The target is a DUF2384 domain-containing protein from Sphingomonas.

Target sequence: MIDQYHRSEVICLVNRLAELAERVGFKSWEVETLISVRHGVWPLSASRCEMWWPTEVQAQRIRALVEVCAGAVAMMGHDAAKWLRRRNVGLGQSPIGFLLSRANGLAEMHDLLLREAGQC

Starting minibinder sequence: MSELARNARKVIRKARRAARSGAPKRKEKIRAIKLALGFLRIVLKDADTEDKEELRKLKRELVRIVRQ

Computed backbone of the complex, before any changes:
Amino acid sequence: MIDQYHRSEVICLVNRLAELAERVGFKSWEVETLISVRHGVWPLSASRCEMWWPTEVQAQRIRALVEVCAGAVAMMGHDAAKWLRRRNVGLGQSPIGFLLSRANGLAEMHDLLLREAGQC
Amino acid sequence: MSELARNARKVIRKARRAARSGAPKRKEKIRAIKLALGFLRIVLKDADTEDKEELRKLKRELVRIVRQ
Repeated sequence: MIDQYHRSEVICLVNRLAELAERVGFKSWEVETLISVRHGVWPLSASRCEMWWPTEVQAQRIRALVEVCAGAVAMMGHDAAKWLRRRNVGLGQSPIGFLLSRANGLAEMHDLLLREAGQC
Repeated sequence: MSELARNARKVIRKARRAARSGAPKRKEKIRAIKLALGFLRIVLKDADTEDKEELRKLKRELVRIVRQ
């Protein structure tokens, strides 16, 4: 059931994503692609949130991307920007290439990270 | 590479605090720590040989905390 608390949480996630995506070095069009919004929508502001509100699928993608970005910043700090663009042995391509080369790249990276955490 | 080890130790400290807390956000904090652990495993594969043993020890400690 959607209520005022869920709207507040979505606004917080959108703001968090804007901060984190800048730190990790995503271009606006890359974020737009990953969260399934039209060109020119990202980054969102409070006034734009009044004009646009994410679907459930878009909100799920925003949450996933926030988690991926937050993990990257936590583990790599300022090196997250280098990590995003350089070929990574574990992924077989650059992280940005992995994310953008397939329709569910974000979900796949998110799942991969959680599976790696489950292995000892 | 020393930056990766410092960041891993910071994540471990956060994980220990989250494990002790009954706070309402414990599940979300543990999930964030799991994602950071996944990143550690991925970047460990590219780490210099001399750093890998220290990073493996830190990874094992973080896994232990997350699984408590």

Every structure and binding outcome here is computed rather than measured.

Problem. The starting design is the incumbent, and its Lys34 and Leu37 rest against target Ala117. What do Lys34Phe and Leu37Trp do together?

Solution. They bring a large predicted loss, with no reliable binding arrangement. The rings may be too bulky here, though neither is tested alone.

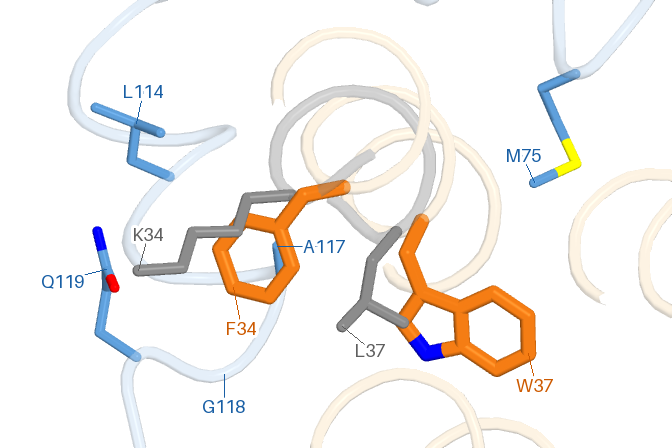
Lys34Phe and Leu37Trp near target Ala117, with old side chains gray, new ones orange and target residues blue. The close-ups each come from a single predicted structure, whose polar contacts are dashed; the text goes by what most predictions agree on, which may be fewer bonds.

Problem. Binder Ala36 grazes target Gly71, Ala74 and Met75. How does Ala36Thr fare?

Solution. Computed binding goes down. The threonine packs against Met75, but binder Val11 loses that contact, suggesting that a branched side chain crowds this spot.

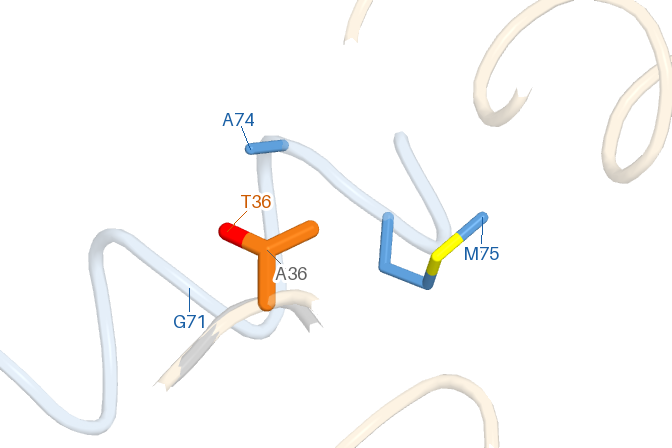
Ala36Thr with target Gly71, Ala74 and Met75.

Problem. Binder Ile42 skims target Asn88, Leu112 and Leu113, while Asp46 hydrogen-bonds to Asn88 and contacts Val89. What follows from Ile42Leu with Asp46Asn?

Solution. The variant is expected to be a stronger binder and becomes the incumbent, carrying both replacements forward. Leu42 settles against Leu112 and Leu113, while Asn46 only brushes the target. Better hydrophobic packing may outweigh the lost hydrogen bond, but the credit cannot be divided.

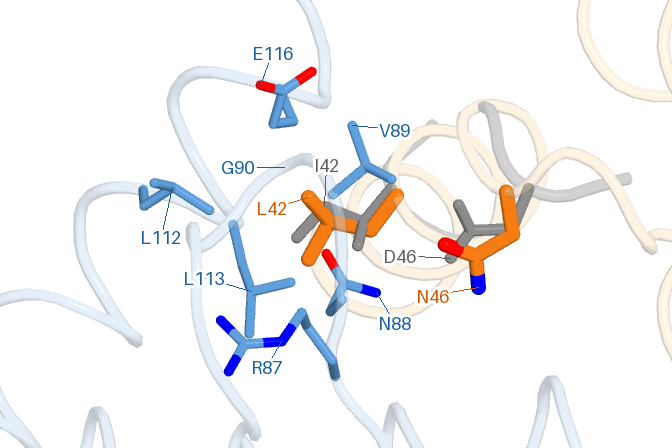
Ile42Leu and Asp46Asn with target Asn88, Val89, Leu112 and Leu113.

Problem. Binder Val11 contacts target Met75. What is the effect of Val11Leu?

Solution. It is predicted to be tolerated, with no clear change, so the incumbent stays. Although longer, leucine hardly reaches Met75.

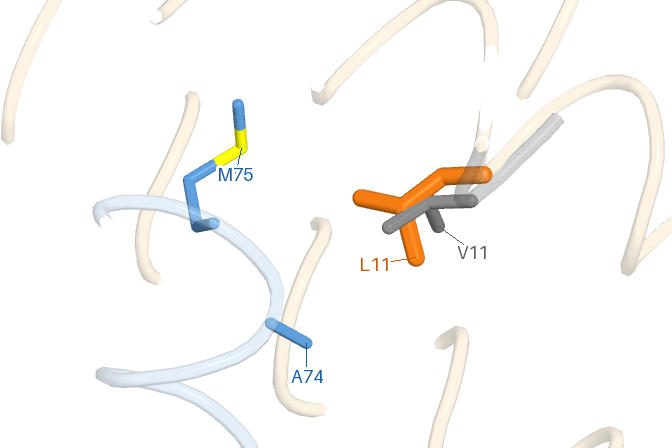
Val11Leu with target Ala74 and Met75.

Problem. Binder Leu35 lies against target Glu67, Leu113 and Leu114. How does Leu35Tyr compare?

Solution. It is expected to reduce affinity. Tyrosine keeps those contacts and adds hydrogen bonds to target Glu67 and His110. These may not repay the cost of accommodating a larger ring and shielding its hydroxyl from water.

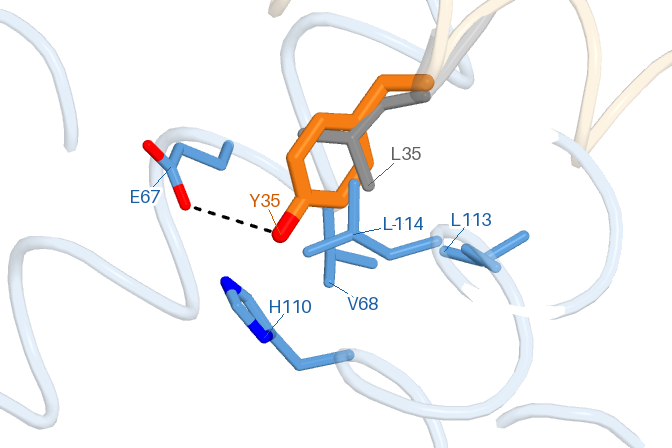
Leu35Tyr with target Glu67, His110, Leu113 and Leu114.

Problem. Binder Glu3 hydrogen-bonds to target His78, close to the like-charged Asp79. Binder Asn7 packs on target Met75 and hydrogen-bonds to its backbone. What happens with Glu3Ile and Asn7Asp?

Solution. Computed binding falls sharply, and no dependable complex emerges. Isoleucine's side chain cannot hydrogen-bond, and aspartate lacks asparagine's donor for a backbone carbonyl, so either could be responsible.

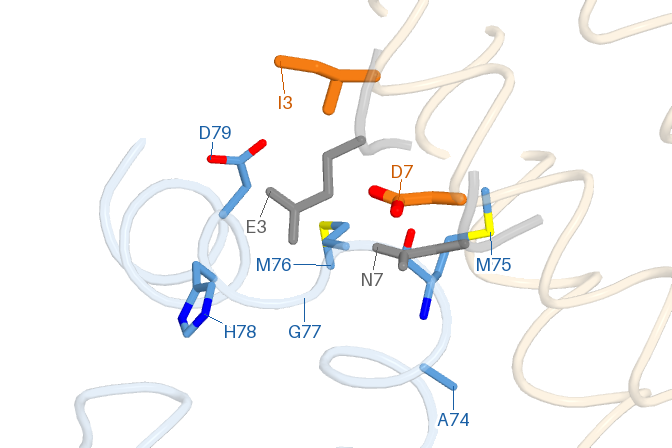
Glu3Ile and Asn7Asp with target Met75, His78 and Asp79.

Problem. Binder Phe39 nestles among target Val68, Gly71, Ala72, Met75, Met76, Trp83 and Leu113, while Leu35 contacts Glu67, Leu113 and Leu114. What comes of Phe39Arg with Leu35Tyr?

Solution. The pair is predicted to be severely damaging, leaving the binder's placement uncertain. Leu35Tyr alone does less harm, which implicates the arginine, probably because it puts a charge into a hydrophobic pocket.

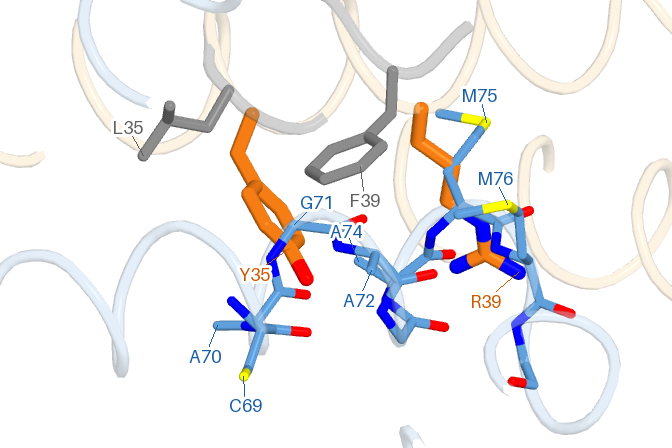
Phe39Arg and Leu35Tyr, laid onto the earlier design's pose, near target Gly71, Ala72, Met75 and Met76.

Problem. Binder Glu3 hydrogen-bonds to target His78, and Leu42 packs against target Leu112 and Leu113. Where do Glu3Lys and Leu42Ile lead?

Solution. This variant is expected to be a weaker binder. Lys3 loses the hydrogen bond and scarcely meets target Asp79, despite their opposite charges. Ile42 only grazes target Asn88 and Leu113. Either change could explain the result.

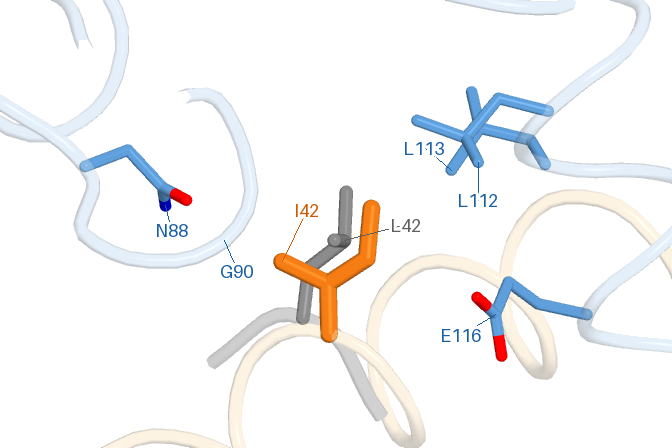
Leu42Ile with target Asn88, Leu112 and Leu113.

Problem. Binder Leu4 leans on target Met75. What does Leu4Ile do?

Solution. It gives a predicted gain, and the variant becomes the incumbent. Ile4 still contacts Met75, and now binder Ala8 does too. Binder Glu3 and Arg41 gain hydrogen bonds to the backbone of target His78 and Ala117, respectively. The different branching may seat the first helix more snugly.

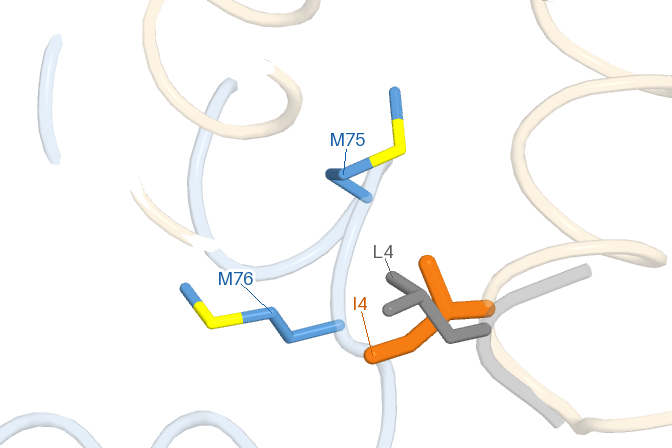
Leu4Ile with target Met75 and Met76.

Problem. Binder Ala32 has no lasting contact with the target. How does Ala32Phe turn out?

Solution. Computed binding drops. The ring reaches target Ala70 and Ala74, but binder Glu3, Ala8 and Val11 each give up a contact. The added bulk may nudge the first helix away.

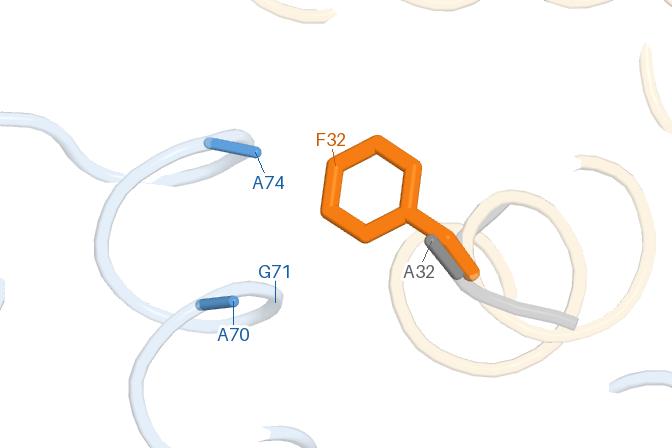
Ala32Phe with target Ala70, Gly71 and Ala74.

Problem. In the binder's third helix, Lys57 makes no steady target contact and Val63 touches target Cys120. What results from Lys57Arg with Val63Lys?

Solution. The outcome is a predicted loss. Arg57 also stays clear of the target, while Lys63 merely brushes Gln119 and Cys120. Losing valine's compact hydrophobic contact is a plausible cause, though it is not isolated.

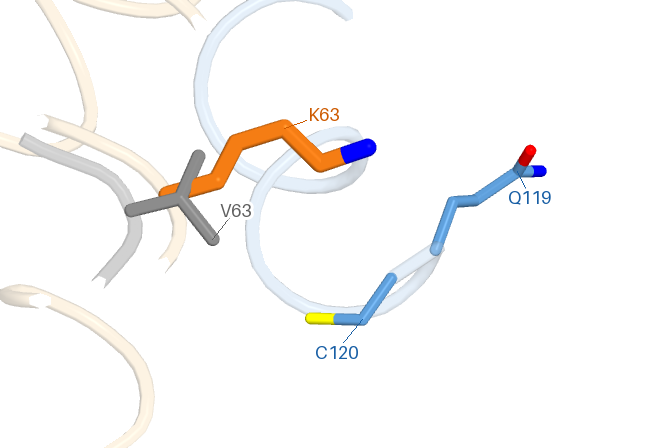
Val63Lys with target Gln119 and Cys120.

Problem. Binder Leu37 rests on target Ala117. What about Leu37Met?

Solution. The replacement is predicted to be damaging. Methionine holds no steady target contact, and binder Arg41 trades its backbone hydrogen bond with target Glu116 for one with Leu112. Leucine's less flexible shape may cover the small alanine better.

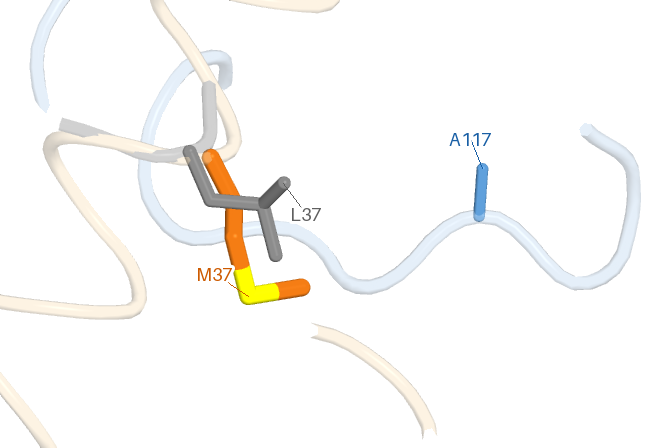
Leu37Met with target Ala117.

Problem. Binder Glu53, in the third helix, has no stable target contact. What is the consequence of Glu53Arg?

Solution. It is expected to reduce affinity greatly. Arg53 makes no stable contact either, yet binder Glu3 loses its hydrogen bonds to target His78, and binder Arg41 sits near the like-charged target Arg115. Reversing the charge might act indirectly, but no local contact explains the loss.

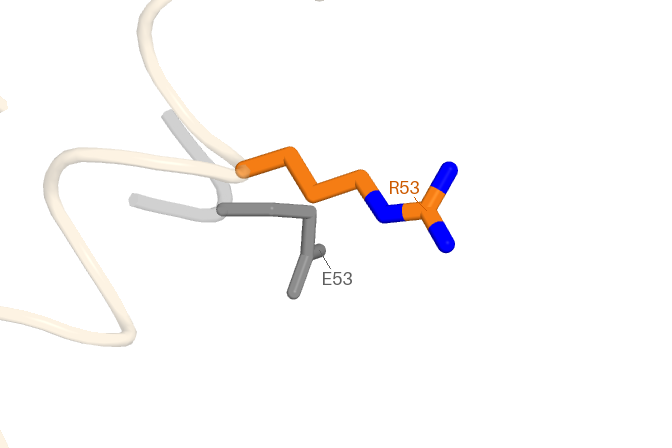
Glu53Arg, with no target residue close enough to draw.

Problem. Binder Arg31 lies against target Glu67 and forms a salt bridge with it. How does Arg31Phe perform?

Solution. A weaker binder is expected. The ring packs against target Glu67, His110 and Leu114, which apparently does not make up for the lost charge pairing.

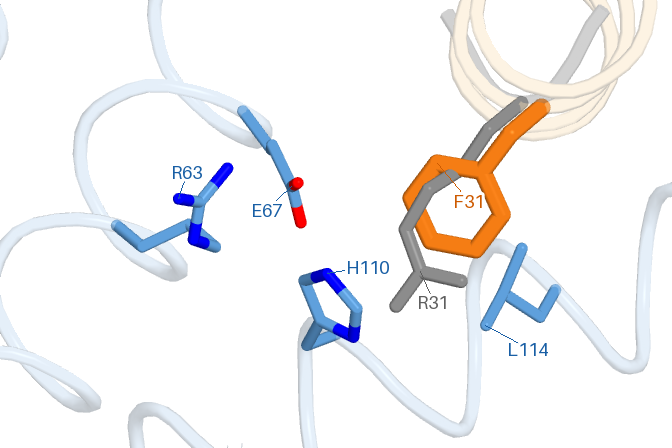
Arg31Phe with target Glu67, His110 and Leu114.

Problem. Binder Lys25 sits in a loop without regular target contact. What does Lys25Ile bring?

Solution. Computed binding declines. Ile25 likewise stays off the target, while binder Ala8 and Val11 slip from target Met75. The contacts do not reveal why.

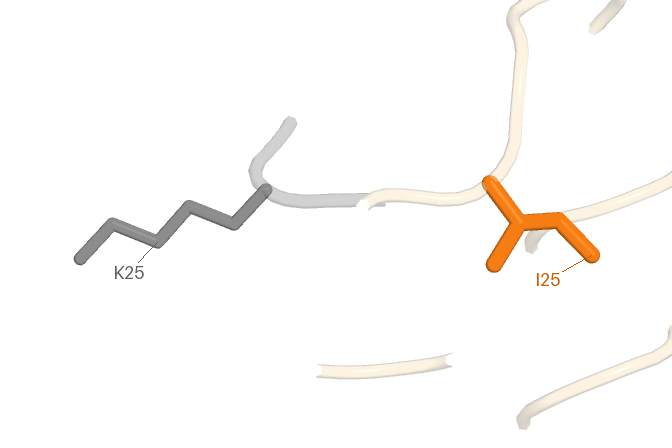
Lys25Ile, with the old binder laid onto the new pose and no target residue close enough to draw.

Problem. In the incumbent, Val11 contacts target Ala74 and Met75, and Leu42 contacts target Gly90 and Leu113. How do Val11Ile and Leu42Met compare?

Solution. They are predicted to be tolerated, about level with the incumbent, which stays. Ile11 keeps valine's contacts, and Met42 shifts to target Trp83 and Asn88. One set of packing contacts may simply substitute for another.

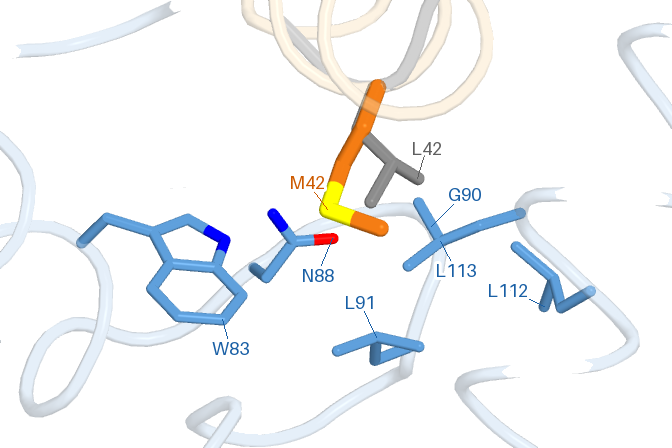
Leu42Met with target Trp83, Asn88, Gly90 and Leu113.

Problem. Binder Ala8 touches target Met75. What is the effect of Ala8Ile?

Solution. The predicted loss is large. Ile8 still meets Met75, but binder Glu3 loses its hydrogen bonds to target His78, and Val11 leaves target Ala74. The larger side chain probably wedges the first helix out of position.

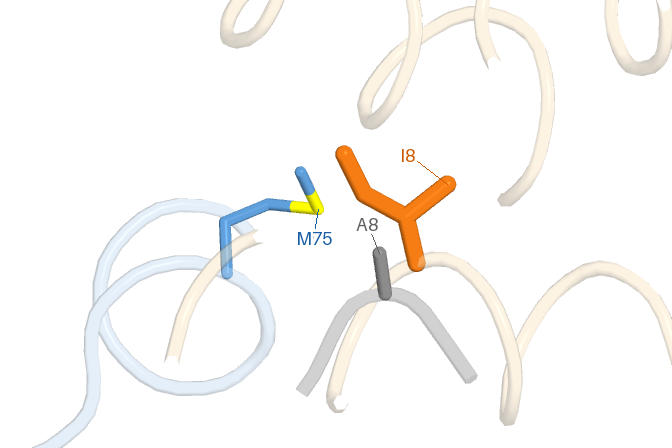
Ala8Ile with target Met75.

The best design overall carries Leu4Ile, Ile42Leu and Asp46Asn. It has a confidently modelled interface and is expected to be a much stronger binder than the starting design.

Final sequence: MSEIARNARKVIRKARRAARSGAPKRKEKIRAIKLALGFLRLVLKNADTEDKEELRKLKRELVRIVRQ

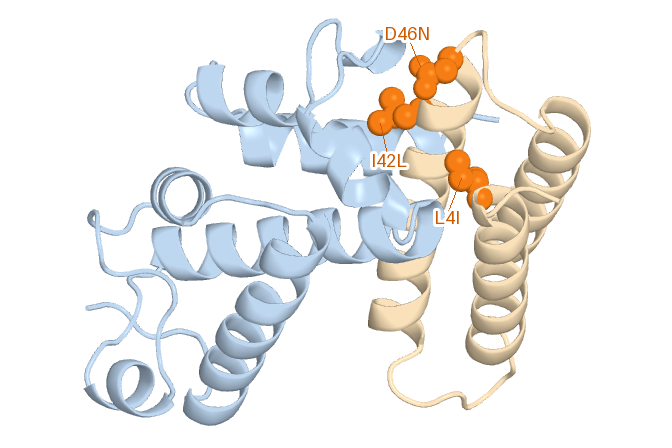
The final complex, with the target pale blue, the binder pale orange and side chains that differ from the start as orange spheres.

For this target, the predictions favor a closely fitted hydrophobic center on the binder's second helix. Phe39 fills the pocket lined by target Met75, Met76 and Trp83, with binder Leu40 and Val43 alongside. Leucine suits binder positions 35 and 37, against target Leu113, Leu114 and Ala117, and position 42 takes leucine or perhaps methionine. The first helix covers target Met75 with Ile4, a small Ala8 and an aliphatic residue at 11, while Val63 in the third helix meets target Cys120.

Around this center, the predictions favor matched polar partners: binder Glu3 with target His78, Asn7 with the Met75 backbone, Arg31 with Glu67, and Arg41 and Lys45 with the Glu116 region. They disfavor a charge in the Phe39 pocket, extra bulk at binder positions 8, 32, 35 and 36, and paired aromatics at 34 and 37. They also favor keeping binder Lys25 and Glu53, although neither steadily touches the target.